A phenylalanine on a helix of the bacterial large ribosomal subunit protein uL23 sits among valine, isoleucine and leucine side chains, forming a greasy patch beside an exposed strand. Our starting point is a 79-residue minibinder with three helices, modelled with its second helix across that patch and its first alongside the strand.

Target: MSNYKVIKTVVLTEKSSAAMEDQNKYTFKVASSANKIEIANAVQKIFNVKVQSVNTMNYTGKKKRQRTAMAGKKANWKKAIVTLKSGEIINLY

Starting binder: SYVEELEDLLEEQVNDLRNTVFPSESKLLSVAKMYRTIFRAYVEMMPLSEAEKEYLFRKMNRLGGEAVEEAAERIRRRQ

Computed backbone of the complex, before any changes:
Amino acid sequence: MSNYKVIKTVVLTEKSSAAMEDQNKYTFKVASSANKIEIANAVQKIFNVKVQSVNTMNYTGKKKRQRTAMAGKKANWKKAIVTLKSGEIINLY
Amino acid sequence: SYVEELEDLLEEQVNDLRNTVFPSESKLLSVAKMYRTIFRAYVEMMPLSEAEKEYLFRKMNRLGGEAVEEAAERIRRRQ
């Protein structure tokens, strides 16, 4: 099982958007079972960049008090903040 | 199947583009490029026929392009 579906989407907030521009840090939604090593390897392989560090946080996709209105709430997910090595940029060819 | 799994990922990415409030078109295009890069990489990793790859890339271009255009319009209307 390679790095398949480790990296899924980008988490974009005002804070994470500024971190991408100012600090070369990218915030991804990743598979909840992925560890830092797997995440770093996936980012490096997918984007052809070198990763300096990975920080992760677990999030709960818990049901809300209005279950019926929010039916289909997903399971737990993990956020990864990936810092690229100096001089690495995902948006360059 | 691998095709169905990749279609599910694409749908997740497309839904994210449709539901995200982007601060600018520049940021929208950057995120869309990252999603295309992620999806393309996974298609190339899987043991898929050339026909299956072509189908998935065509679907990515169509659905991704539609989602990007919709998001760009939302940005313009907001400004």

The structures here are computed, and every change in binding is a model's judgment of the predicted interface rather than a measurement. Each variant is made from the best design so far, the parent sequence, and its swaps carry forward only if it ranks better.

We begin with binder Tyr2 to Phe, in the first helix, where the tyrosine only grazes target Tyr4. The ranking is essentially unchanged. Phenylalanine makes no lasting contact, suggesting that the missing hydroxyl contributes little.

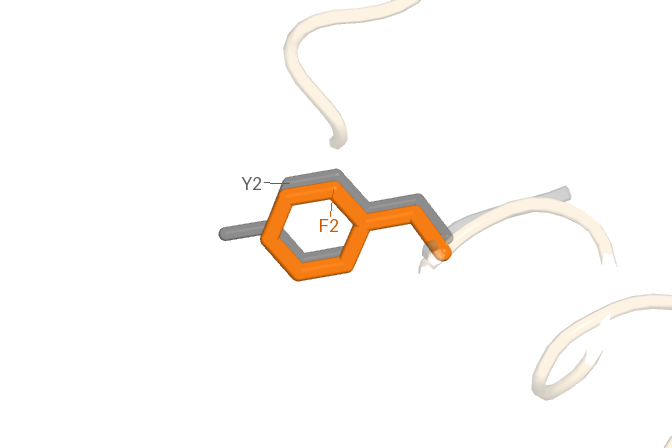
Tyr2 to Phe, with the old side chain gray and the new one orange; target residues, blue in close-ups, are too distant to appear here. These views use one predicted model apiece and draw its polar contacts as dashes; the description keeps to bonds found in a majority of the models.

Asn61 to Asp puts a negative charge on the binder's third helix, at a position with no regular target contact. Predicted binding stays about level. The aspartate doesn't engage the target either.

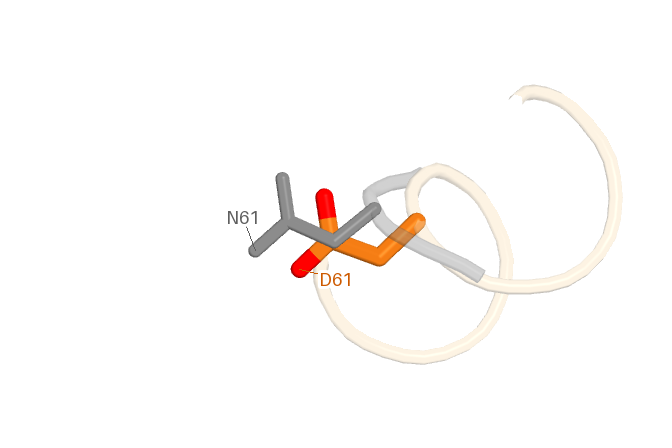
Asn61 to Asp, with no target residue near enough to draw.

Next is Leu29 to Ile in the binder's second helix, where the leucine has no consistent partner on the target. This variant is predicted to bind better and becomes the parent sequence. Isoleucine has no partner either, and binder Glu5 stops resting against target Tyr4, though their hydrogen bond remains. The contacts don't explain the gain.

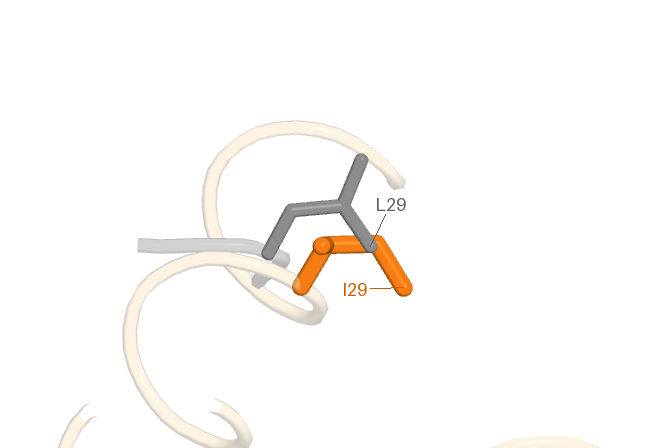
Leu29 to Ile, with no target residue in drawing range.

Glu12 to Asn and Ile38 to Leu come together. On the binder's first helix, Glu12 touches target Thr9 and forms a salt bridge with Lys29; on its second, Ile38 nestles against target Ile7 and Phe47. The pair ranks far worse, and the binder can no longer be placed reliably. Losing the charge or reshaping the hydrophobic side chain could each be responsible.

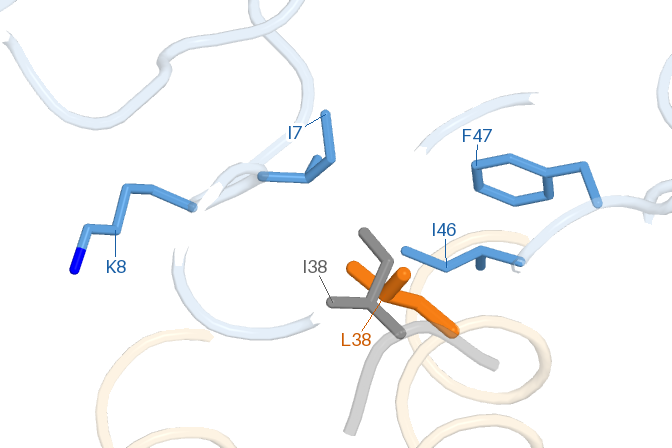
Ile38 to Leu beside target Ile7, Lys8, Ile46 and Phe47.

Met34 to Gly removes a side chain from the binder's second helix that contacts target Val10, Phe47 and Leu92. The predicted effect is strongly negative, with no dependable binding arrangement. Glycine probably leaves the greasy patch uncovered, and its flexibility may also loosen the helix.

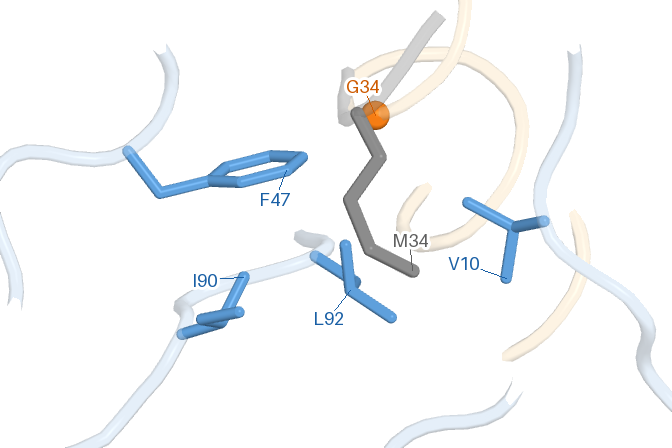
Met34 to Gly, with target Val10, Phe47, Ile90 and Leu92.

Met34 to Lys offers those same three target residues a long, flexible chain with a charged tip. It is predicted to bind far worse, and its placement is again uncertain. Length alone seems insufficient, presumably because burying a charge among nonpolar groups is costly.

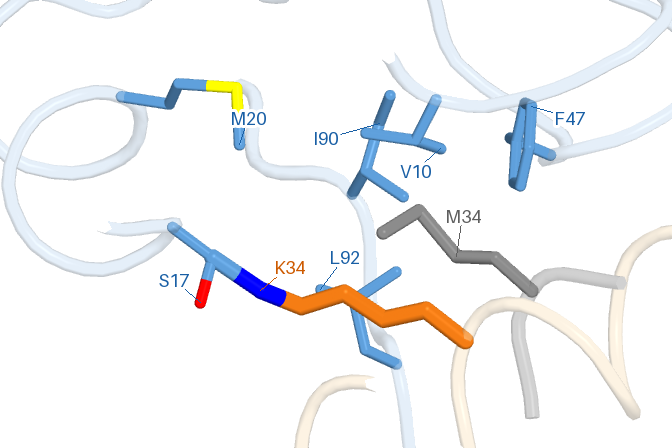
Met34 to Lys among target Val10, Ser17, Met20, Phe47, Ile90 and Leu92.

Leu9 to Trp enlarges a residue in the binder's first helix that leans on target Lys8. The variant ranks worse. Tryptophan hydrogen-bonds to the backbone of target Ile7, but binder Glu12 loses its salt bridge and binder Asp16 leaves target Thr9. Although new contacts appear elsewhere, the bulky ring may nudge this helix out of position.

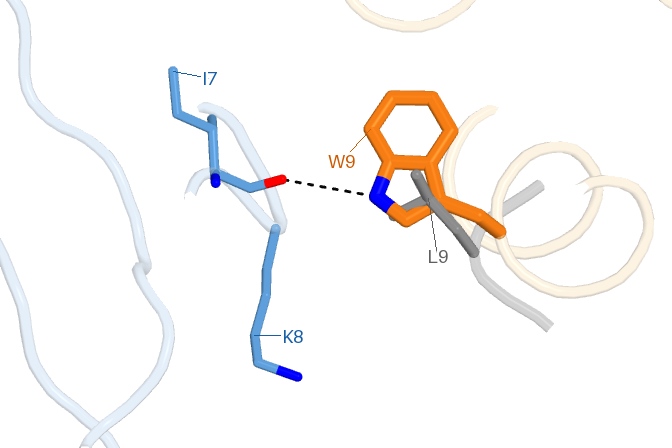
Leu9 to Trp next to target Ile7 and Lys8.

Glu12 to Ile with Ile38 to Val revisits the binder residues that meet target Thr9 and Lys29, and Ile7 and Phe47, respectively. The predicted effect is large and negative. Ile12 cannot form a salt bridge and hardly reaches Thr9, while Val38 keeps both hydrophobic partners with a smaller side chain. Weaker charge pairing and looser packing are both plausible, and this variant cannot separate them.

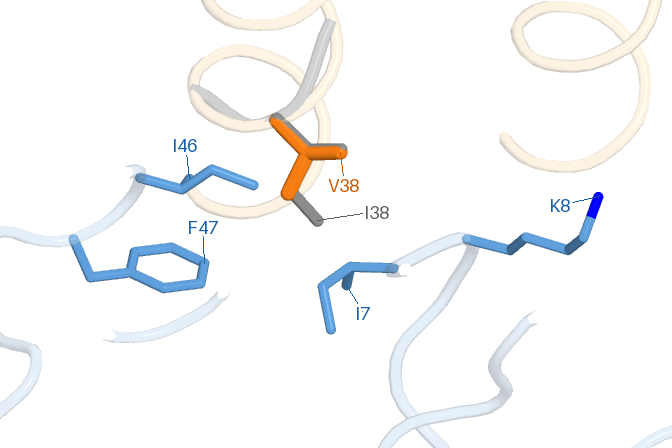
Ile38 to Val, with target Ile7, Lys8, Ile46 and Phe47.

Tyr35 to Gln changes a residue in the binder's second helix that lies against target Thr9 and Val10 and hydrogen-bonds to the Val10 backbone. This variant is predicted to bind worse. Glutamine bonds to Thr9 instead, and several contacts elsewhere disappear. An exposed strand offers backbone groups in need of partners, so giving up the Val10 bond may be the cost.

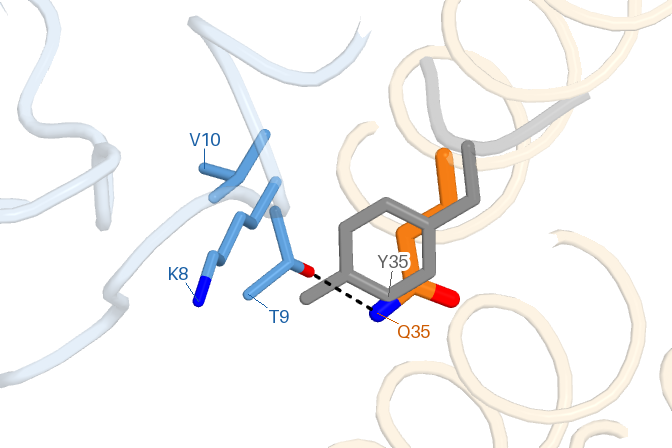
Tyr35 to Gln alongside target Lys8, Thr9 and Val10.

In the binder's first helix, Gln13 to Tyr replaces a side chain that hydrogen-bonds to the backbone of target Lys8. The predicted effect is neutral. Tyrosine preserves the bond and adds packing against Lys8 and Thr9, while binder Leu9 loses its contact and the Glu12 salt bridge opens. Gains and losses may simply cancel.

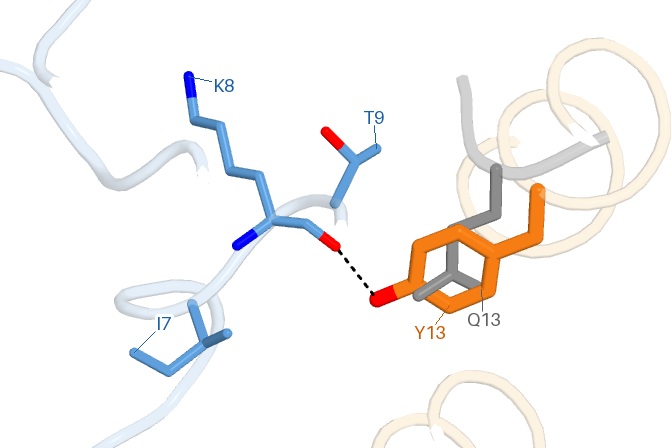
Gln13 to Tyr, with target Ile7, Lys8 and Thr9.

Lys27 to Tyr alters the early part of the binder's second helix, where lysine forms a salt bridge with target Glu21. It ranks far worse. The tyrosine settles against target Ser17, but a neutral ring is apparently a poor substitute for a positive charge facing that glutamate.

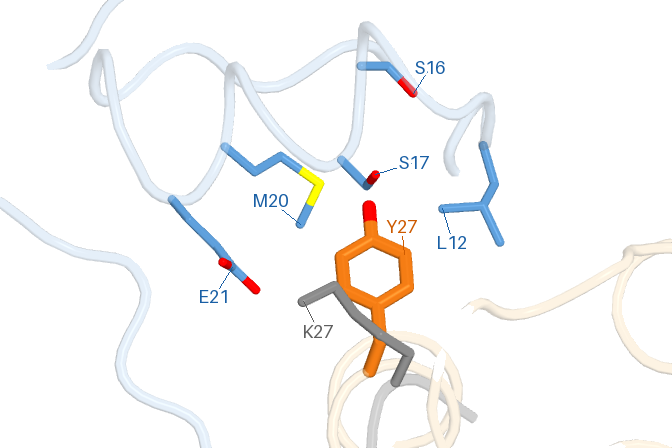
Lys27 to Tyr near target Leu12, Ser16, Ser17, Met20 and Glu21.

Another variant combines Glu5 to Ile and Met45 to Val. Binder Glu5, in the first helix, hydrogen-bonds to target Tyr4, while Met45, late in the second, touches target Asn3 and Lys45. Predicted binding is far worse. Ile5 only brushes target Lys5, and Val45 contacts Tyr4 in place of methionine's partners. The lost bond, valine's shorter reach or both could be to blame.

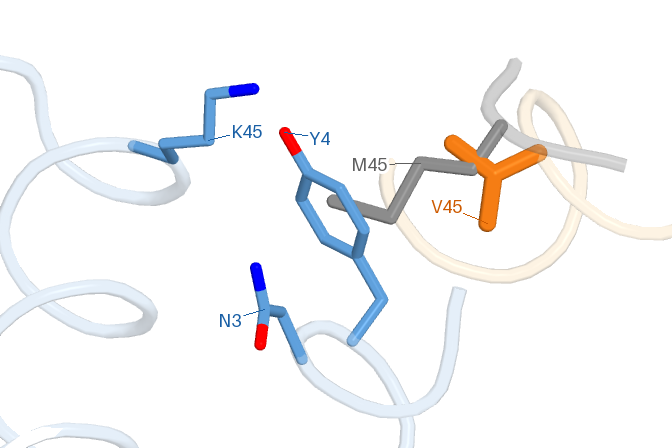
Met45 to Val, with target Asn3, Tyr4 and Lys45.

Glu5 to Phe changes that hydrogen-bonding partner of target Tyr4 on its own. The predicted effect is negative. The ring lies against target Lys5, and nearby contacts rearrange, with binder Leu6 and Met46 both leaving Tyr4. Neither nonpolar replacement at position 5 can make the glutamate's hydrogen bond, which suggests that the bond is useful.

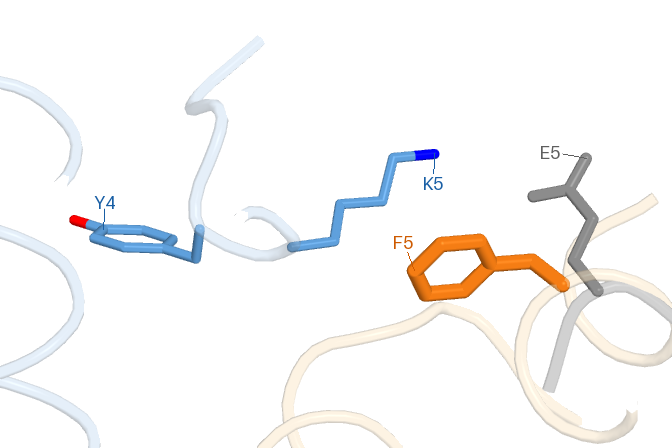
Glu5 to Phe beside target Tyr4 and Lys5.

With Met34 to Phe, the binder presents an aromatic ring where methionine meets target Val10, Phe47 and Leu92. The variant ranks worse. Phenylalanine keeps those partners and adds target Tyr26, Phe28 and Ile90, yet binder Glu12 loses its salt bridge and Asp16 its contact. More contacts need not mean a better fit: a rigid ring may shift the binder where flexible methionine adapts.

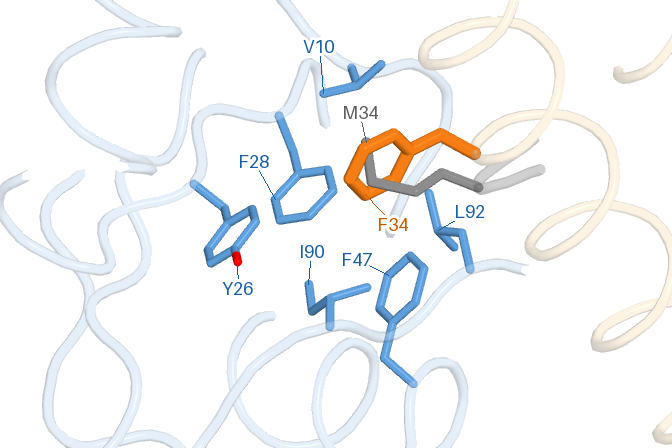
Met34 to Phe among target Val10, Tyr26, Phe28, Phe47, Ile90 and Leu92.

Val3 to Glu is paired with a repeat of Tyr35 to Gln. Binder Val3, in the first helix, has no stable target contact, whereas Tyr35 meets target Thr9 and Val10. Together they are predicted to bind worse. Glu3 stays unengaged, and Gln35 again trades the Val10 backbone for Thr9. Since Gln35 alone gives a similar result, it is the likely cause.

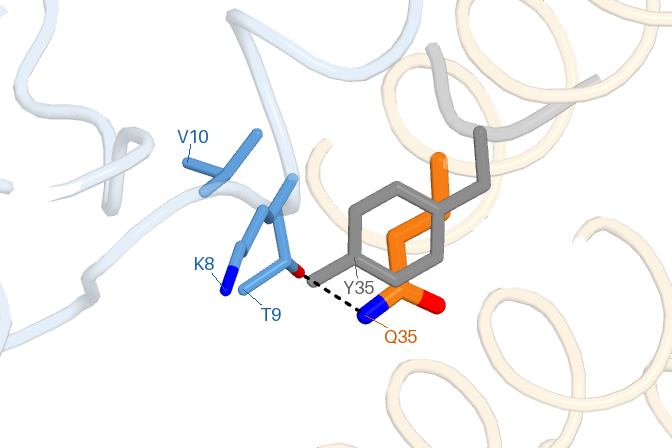
Tyr35 to Gln in the paired variant, with target Lys8, Thr9 and Val10.

Ser30 to Lys and Lys53 to Arg fall in the binder's second and third helices. Ser30 just skims target Leu92, and Lys53 makes no persistent contact. The predicted effect is positive, and both swaps join the parent sequence. Lys30 stretches along target Met20 and Leu92 and hydrogen-bonds to Tyr26, while binder Met34 picks up target Phe28. Lysine's hydrocarbon stem and polar tip plausibly suit the rim of a greasy patch. Arg53 stays clear of the target, but neither swap is tested alone, so the credit remains unassigned.

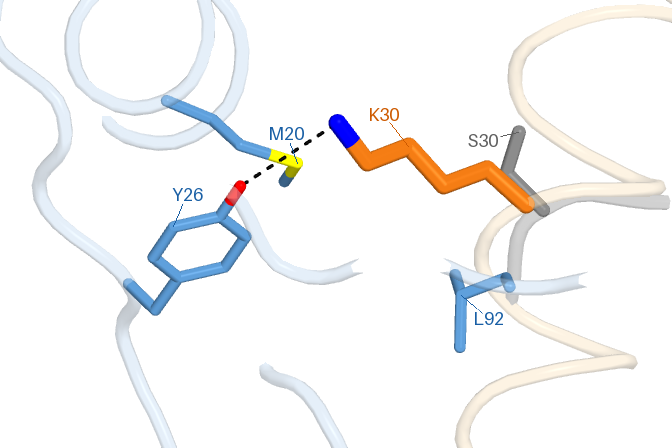
Ser30 to Lys, with target Met20, Tyr26 and Leu92.

Tyr35 to Asn puts a small amide in place of the binder ring that covers target Thr9 and Val10 and bonds to the Val10 backbone. It ranks better and is carried forward. Asparagine gives up the packing but keeps that backbone bond. Nearby, binder Asp16 now hydrogen-bonds to Thr9, Gln13 replaces Glu12 in resting against it, and Val31 reaches target Leu12. Being one carbon shorter than glutamine may let asparagine line up with the backbone while its neighbors close in.

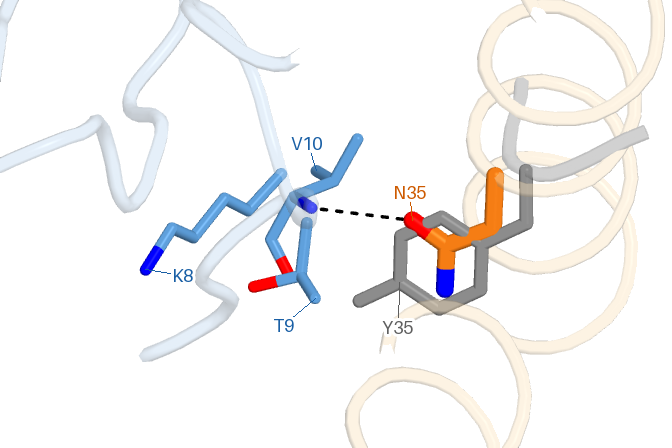
Tyr35 to Asn alongside target Lys8, Thr9 and Val10.

Met46 to Phe lies in the loop after the binder's second helix, where methionine touches target Met1 and Tyr4. The variant is predicted to bind worse. Phenylalanine retains only Tyr4, perhaps because a stiff ring cannot bend to meet both.

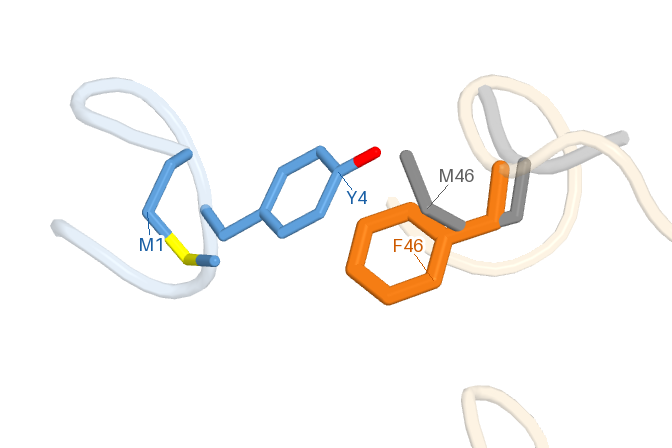
Met46 to Phe, with target Met1 and Tyr4.

The best design overall carries Leu29 to Ile, Ser30 to Lys, Tyr35 to Asn and Lys53 to Arg. It ranks far better than the start, and its interface is predicted with confidence.

Final binder: SYVEELEDLLEEQVNDLRNTVFPSESKLIKVAKMNRTIFRAYVEMMPLSEAEREYLFRKMNRLGGEAVEEAAERIRRRQ

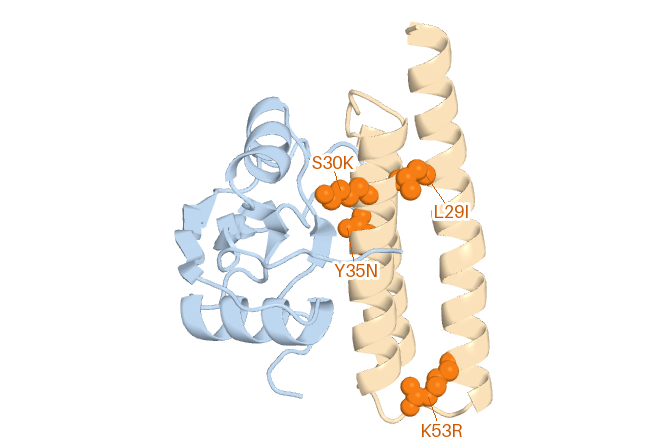
The final complex, with the target pale blue, the binder pale orange and side chains that differ from the start as orange spheres.

Against this target, the predictions favor a closely fitted hydrophobic center. Binder Met34 and Ile38 cover the patch around target Phe47, and position 34 does best with flexible, nonpolar methionine, ahead of glycine, lysine and phenylalanine. Methionine is also preferred to a ring at 46. Ile38, Glu12 and Met45 look worth keeping, though they change only in paired swaps. Binder Tyr42, never varied, adds packing and hydrogen bonds to the backbone of target Val6 and Ile7.

Around that center, the predictions favor polar side chains with suitable reach: asparagine at binder position 35 for the target's Val10 backbone, glutamine or tyrosine at 13 for its Lys8 backbone, a hydrogen-bonding partner at 5 for its Tyr4, and a positive charge at 27 for its Glu21. Lysine at 30 may help by covering target Met20 and Leu92. The things to avoid are a hole or a charge in the greasy patch, bulky rings at 9, 27, 34 and 46, and swaps that trade a well-placed hydrogen bond for extra nonpolar surface.